# Nanobody substitutions against orotate phosphoribosyltransferase

The target is orotate phosphoribosyltransferase from *Desulforamulus reducens*.

Target sequence: MNREEIIDIFTKTGAMLSGHFRLTSGKHSNRYFQCAQVLQHPQYTQKLCQELANRFENQGVQTVIGPAMGGILVSYEVARSLGVRSLFTERENGKMSLRRSFSLQPGEKVLVVEDVITTGGSVAEVIEVVKSLGGEVVGVGVLVDRSNGKANLGVRTEALLTVSVETYDPDNCPLCDQGLPAVKPGSRQIT

Starting nanobody, numbered sequentially along the chain: QVQLVESGGGVVQTGDSLMLSCTVSGHIFISALMGWFRQTPRKQREFVAAIIEALGVTIYGNSVKGRFTVSRDNAKNMVYLRMNSLKPEDTAVYFCAVLQLTFKDKYSLKAAFYWGQGTQVTVSS

Backbone model:
Amino acid sequence: MNREEIIDIFTKTGAMLSGHFRLTSGKHSNRYFQCAQVLQHPQYTQKLCQELANRFENQGVQTVIGPAMGGILVSYEVARSLGVRSLFTERENGKMSLRRSFSLQPGEKVLVVEDVITTGGSVAEVIEVVKSLGGEVVGVGVLVDRSNGKANLGVRTEALLTVSVETYDPDNCPLCDQGLPAVKPGSRQIT
Amino acid sequence: QVQLVESGGGVVQTGDSLMLSCTVSGHIFISALMGWFRQTPRKQREFVAAIIEALGVTIYGNSVKGRFTVSRDNAKNMVYLRMNSLKPEDTAVYFCAVLQLTFKDKYSLKAAFYWGQGTQVTVSS
């Protein structure tokens, strides 16, 4: 699967939009991004997660793990492609944890996955959970890296797409300079 | 690699209708913003209309709302501006525009504006 085919999936599902957007922070952006718009489509999720899994197929991965909620479907589909088990972490009292009687064996080789990373904070917490249980983190796989590769996770990180997030203050916005009206994505019905 | 060519401009009378077309060469994502701007002799480029097909969203400038309609034909790779009830104040050069993602390099995407050359619309009183 080439990069153009990957971006076609994100654009045709509405997960990645070009325009002039006003974000809840008050900043302006030339992009709006919602990965759940892809994940609602099992056929697209399977294709993307198979491509991500292929990047790790010779790494001895024994288990795939991702944080709830966004990482659950990605973990499942990547694990299916690799032929291994799928787990997920959850927050318990604000702390990332492995629940549901899930466990890891000491030295177990684990791939950590997520749908989107911005700073990588949630993934970093999952990495620490895996290490605290004696697991070995082989790497991180994400569908989209919105940090443009700047998230430093200390392990091999693979992203299907890497995107520079361009945000602007409202008083210094090139999109405003072009005369394009800003829209707030959540204020209109998207179906 | 995206190129835009407008057509359909001309001289019409007040109250007439006119349809502008924009032929797009290159790949356009359904998530792209496509639209129309105009420039009058008074200099400021004015937003006219835009569509984001993936959202089902159309946006119009206040001076044209209710009179103009923007639409997109994905199969023909075209965007249209239907202009009804034309006024002398609508006299301008009309530009087609696209804002969409493109590859900056192997690892980066960016949004880029693409502009057509413009087509003149002149509305006689």

All structures and binding outcomes here are computed, not measured.

## CDR1 and CDR3 around target G19

Binder L33 in CDR1 rests against target G19 and L180, while S108 and K110 in CDR3 only graze the target. Assume L33Q+S108N+K110R were introduced. Is binding predicted to drop?

Yes, it is predicted to drop, and the parent sequence stays. No reliable pose emerges, though polar glutamine may suit the nonpolar L180 surface poorly.

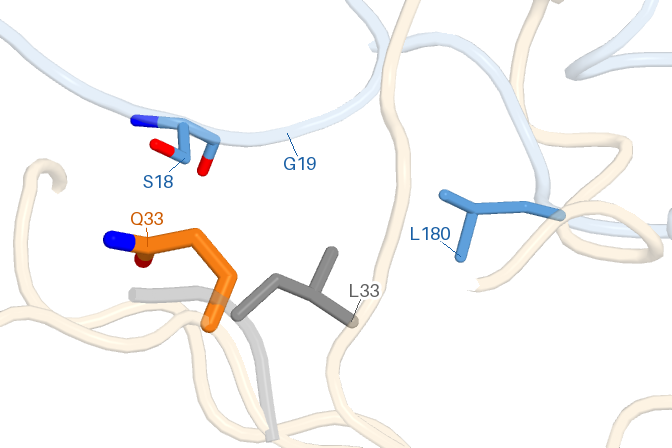
L33Q overlaid on the parent pose near target G19 and L180, with the old side chain gray, the new one orange and target residues blue. In every panel, a dashed line is a polar contact in that particular model; the discussion ignores those that don't recur across predictions.

In CDR3, binder L101 touches target M16 and R31, and L109 touches I7 and V163. Their backbones hydrogen-bond to S18 and R31, respectively. Does L33I+L101F+L109P confer improved recognition?

No, predicted recognition worsens and the pose is uncertain. Proline lacks a backbone NH and could distort the loop at target R31.

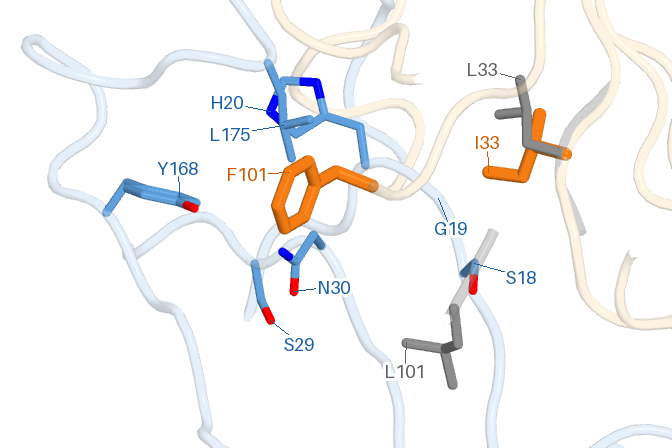
L101F and L33I overlaid on the parent pose near target S18, G19 and N30.

Binder Q100 brushes target S18, and F103 lies against R3 and I7. What is the binding outcome of Q100R+L101F+F103L?

Binding is predicted to be impaired. With no trustworthy pose, contacts cannot explain why. The parent sequence stays.

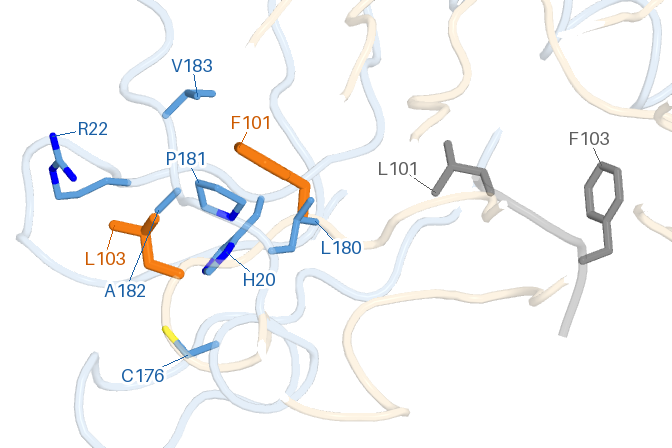
L101F and F103L overlaid on the parent pose near target H20, R22 and L180.

Binder S31 touches target T11 and L17 and hydrogen-bonds to the M16 backbone. Should I expect S31A+L33E to leave binding intact, or change it?

Expect a change for the worse, again without a dependable pose. Alanine cannot make serine's side-chain bond, and glutamate would put a charge beside target L180.

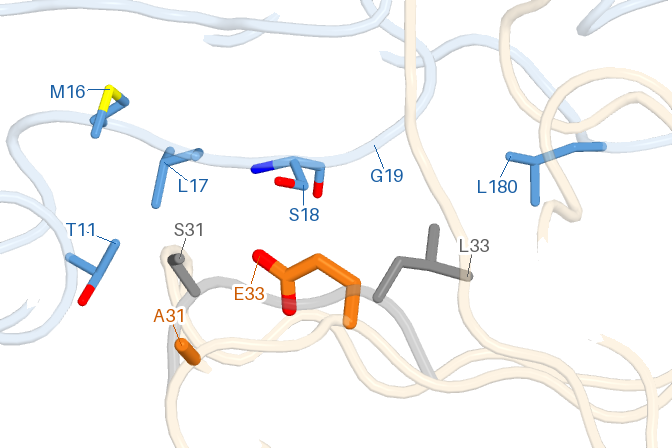
S31A and L33E overlaid on the parent pose near target M16, G19 and L180.

## The target's S18 strand and nearby loops

Binder Y107 skims target R3 and T162, and K110 skims R31. After S31H+Y107Q+K110W, does the binder attach better?

Yes, it is predicted to attach better, and this becomes the parent sequence. H31 gives up the M16 bond and meets target K12, W110 reaches E166, and Q107 remains peripheral. These contacts reveal no clear cause.

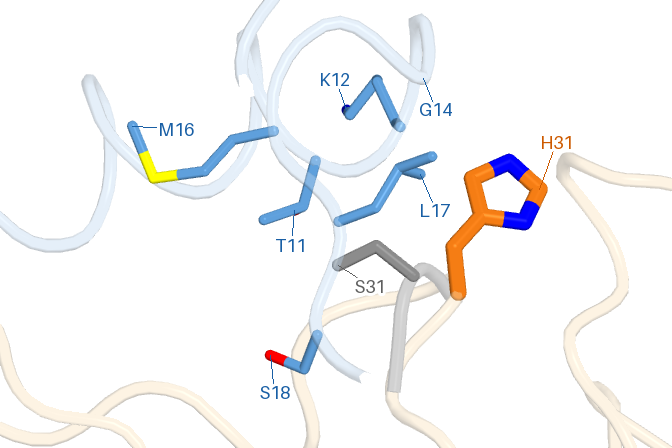
S31H near target T11, K12 and M16.

In CDR3, binder L99 contacts target S18 and G19, L101 contacts M16 and R31, and A111 contacts N30. Assume L99Y+L101F+A111N were introduced. Is binding predicted to drop?

No, it is predicted to rise, and all three carry forward. Y99 extends to target N30 and L175, F101 adds T11, and N111 hydrogen-bonds to S18, R31 and the N30 backbone. Broader packing and new polar bonds probably help together. L101F also appeared in two weaker designs, so its companions evidently matter.

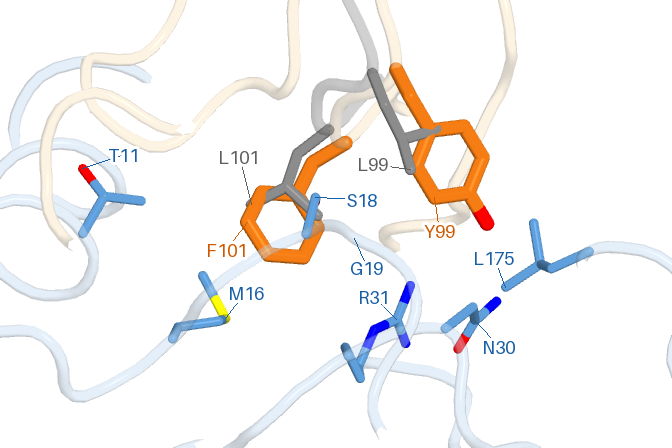
L101F and L99Y near target M16, S18, N30 and L175.

Binder Y99 spans target S18, G19, N30 and L175. Q100 grazes S18, and Q107 shares a backbone bond with T162. Does Y99W+Q100E+Q107D confer improved recognition?

No, predicted recognition worsens sharply and no convincing pose remains. Tryptophan may be too bulky for tyrosine's site, though the added acids could also contribute. The parent sequence stays.

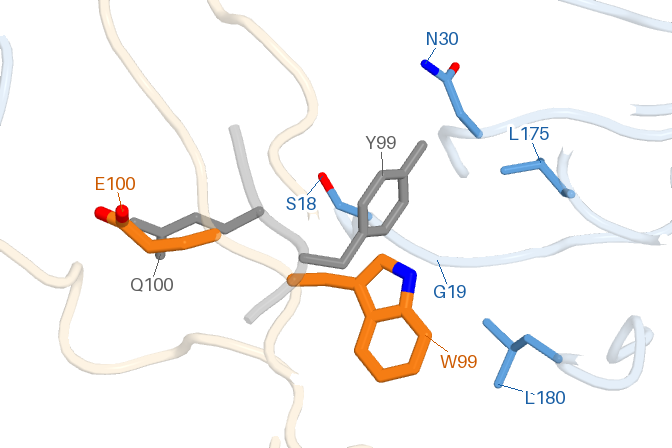
Y99W and Q100E near target S18, G19, N30 and L175.

Binder F103 leans on target R3 and I7, while Q107 pairs with the T162 backbone. What is the binding outcome of F103Y+Q107E?

Predicted binding is essentially unchanged, so neither is kept. Y103 retains only I7 and E107 loses the backbone bond, but binder F101 gains one to target S18. Losses and gains may cancel.

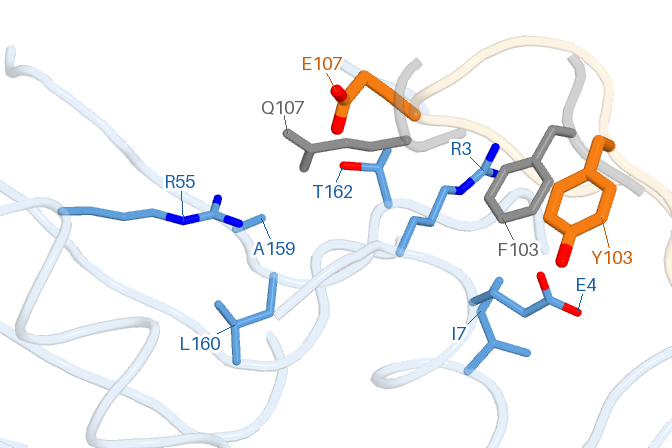
F103Y and Q107E near target R3, I7 and T162.

Binder H31 touches target T11, K12 and L17 and bonds to the T11 backbone. W110 now only brushes R31, S164 and E166. Should I expect H31S+W110K to leave binding intact, or change it?

Expect a change for the better, and both reversions are kept. S31 regains its bond to the target M16 backbone and pairs its own backbone with S18, suggesting that a small hydroxyl suits this strand. Y107Q may therefore have driven the earlier gain, although it is never tried alone.

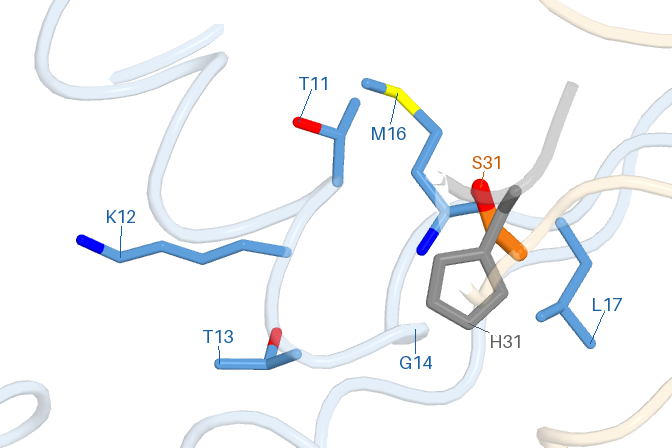
H31S near target T11, M16 and L17.

## Around the target's N-terminal helix

Binder I30 sits against target K12, A54 in CDR2 grazes G14 and L17, and F101 covers T11, M16 and R31. After I30R+A54D+F101Y, does the binder attach better?

No, it is predicted to attach less well, and the parent sequence stays. Y101 adds a bond to the target L17 backbone, but R30 and D54 make only glancing contact. Arginine may be repelled by K12, and aspartate may be costly to desolvate.

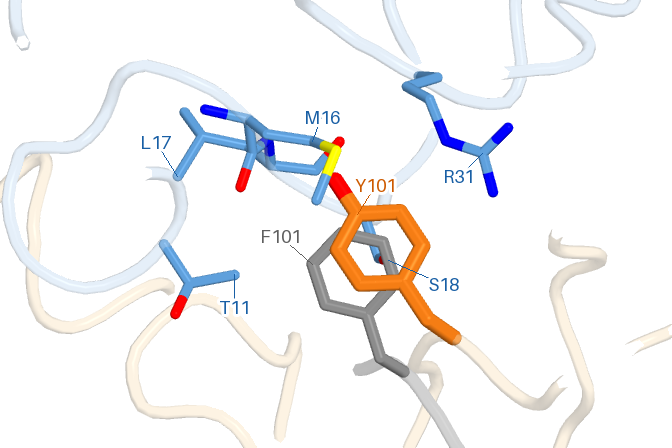
F101Y near target M16, L17, S18 and R31.

Binder I28 has no lasting contact, F29 touches target T11, and F103 touches I7. Assume I28V+F29G+F103L were introduced. Is binding predicted to drop?

No, it is predicted to rise, giving a new parent sequence. V28 and G29 make no stable contact, L103 meets target E4, and binder S31 gains a bond to the T11 backbone. Removing bulk may let CDR1 settle against the helix.

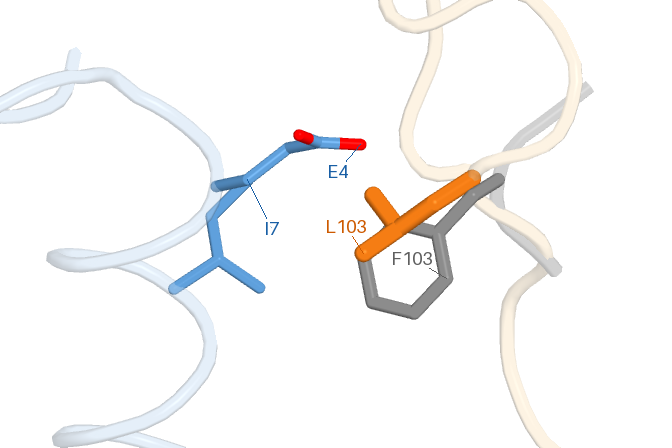
F103L near target E4 and I7.

Binder G29 and S108 have no lasting contacts, and A32 skims target S18. Does G29S+A32D+S108E confer improved recognition?

Yes, predicted recognition improves, and all three carry forward. S29 touches target T11 and hydrogen-bonds to its backbone, while D32 and E108 add no firm contact. Binder H27 and Y99 also gain bonds to target D8 and N30, respectively. Serine's hydroxyl is a plausible contributor, but its effect is not isolated.

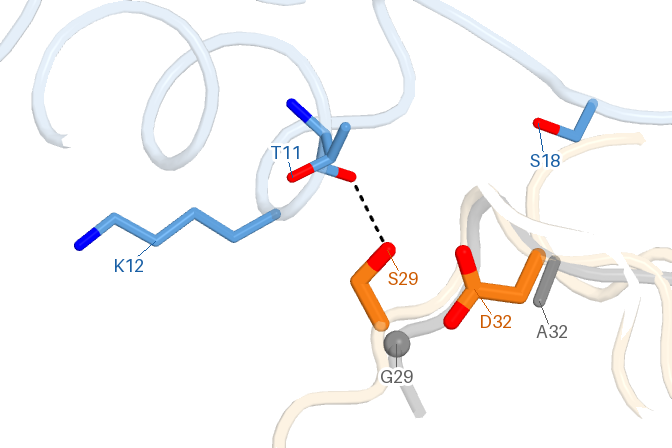
G29S and A32D near target T11, K12 and S18.

## The loops facing target L17, N30 and R31

Binder L55 in CDR2 touches target L17, and Q107's backbone bonds to R3. L109 contacts I7, M16 and V163, with a backbone bond to R31. What is the binding outcome of L55N+Q107D+L109Y?

Predicted binding is about the same, and the parent sequence stays. N55 keeps L17, D107 loses contact, and Y109 lies against R3 and I7 without the R31 bond. These positions seem to allow some latitude.

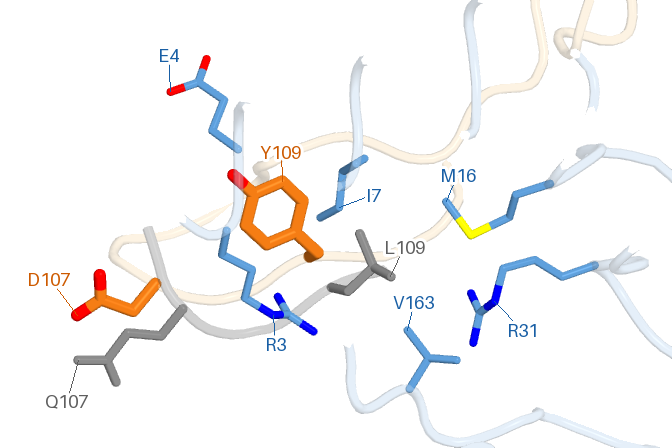
L109Y and Q107D near target R3, I7, M16 and R31.

Binder Y99 reaches target L175 and bonds to N30, N111 bonds to S18, N30 and R31, and K104 has no regular partner. Should I expect Y99H+K104T+N111D to leave binding intact, or change it?

Expect a large change for the worse. H99 bonds to target S18 and G19 but no longer reaches N30 or L175. D111 keeps only N30, and T104 stays clear. Histidine is probably too short, and aspartate lacks asparagine's hydrogen-bond donor. None is kept.

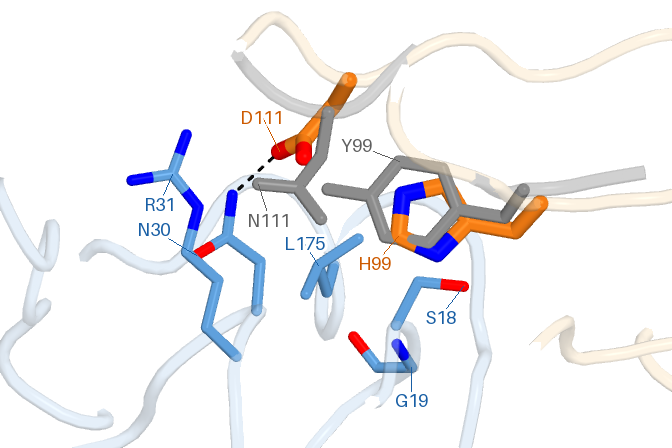
Y99H and N111D near target S18, N30, R31 and L175.

Binder F101 covers target M16, L17, S18 and R31, L109 meets I7, M16 and V163, and F113 meets L175 and Q178. After F101W+L109A+F113V, does the binder attach better?

No, it is predicted to attach far less well, and the design is dropped. W101 packs against only M16 and R31, A109 keeps just its backbone bond, and V113 loses contact. Shrinking two hydrophobic side chains probably leaves gaps.

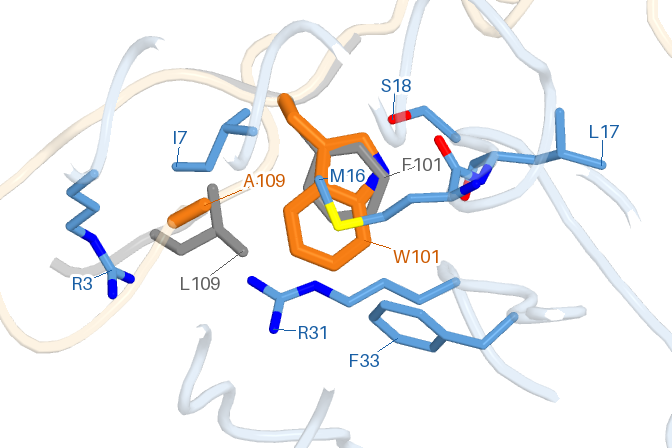
F101W and L109A near target I7, M16 and R31.

Binder S31 bonds to the backbones of target T11, M16 and S18, K110 grazes R31, and F113 rests on L175 and Q178. Assume S31I+K110D+F113H were introduced. Is binding predicted to drop?

Yes, it is predicted to drop steeply, with no reliable pose. Isoleucine cannot replace serine's side-chain bonds and may crowd the strand, though the other substitutions could share responsibility. The parent sequence stays.

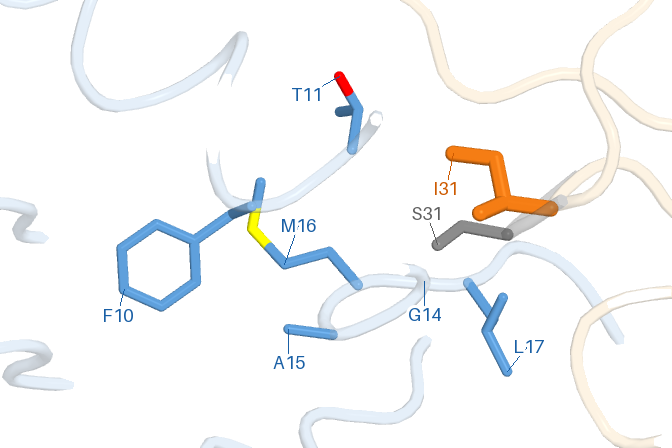
S31I near target T11, M16 and L17.

## What this target wants from a binder

The best design carries I28V+F29S+A32D+L99Y+L101F+F103L+Y107Q+S108E+A111N. It is predicted to bind far better than the start, with a confidently modelled interface.

Final sequence: QVQLVESGGGVVQTGDSLMLSCTVSGHVSISDLMGWFRQTPRKQREFVAAIIEALGVTIYGNSVKGRFTVSRDNAKNMVYLRMNSLKPEDTAVYFCAVYQFTLKDKQELKNAFYWGQGTQVTVSS

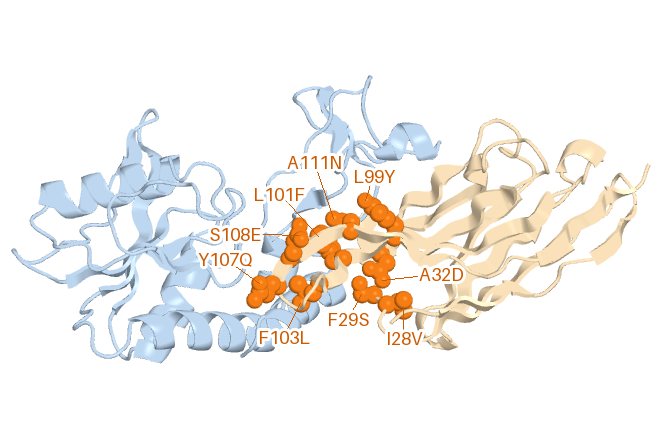
The final complex, with the target pale blue, the binder pale orange and side chains that differ from the start as orange spheres.

The predictions favor serines at binder positions 29 and 31, bonding to the target backbone at T11 and M16. In CDR3 they favor Y99 stretching from target S18 to L175, F101 across M16 to S18, and N111 bonding to S18, N30 and R31. They also favor hydrophobic cover: binder L33 and framework F47 on target L180, a large residue at 109 on I7, and F113 on L175 and Q178.

Binder positions 55, 103 and 107 appear more tolerant. The predictions argue against replacing binder L33 or F113, tryptophan at 99 or 101, alanine or isoleucine at 31, proline or alanine at 109, and aspartate at 111. Because substitutions always came in groups, each of these preferences remains an inference.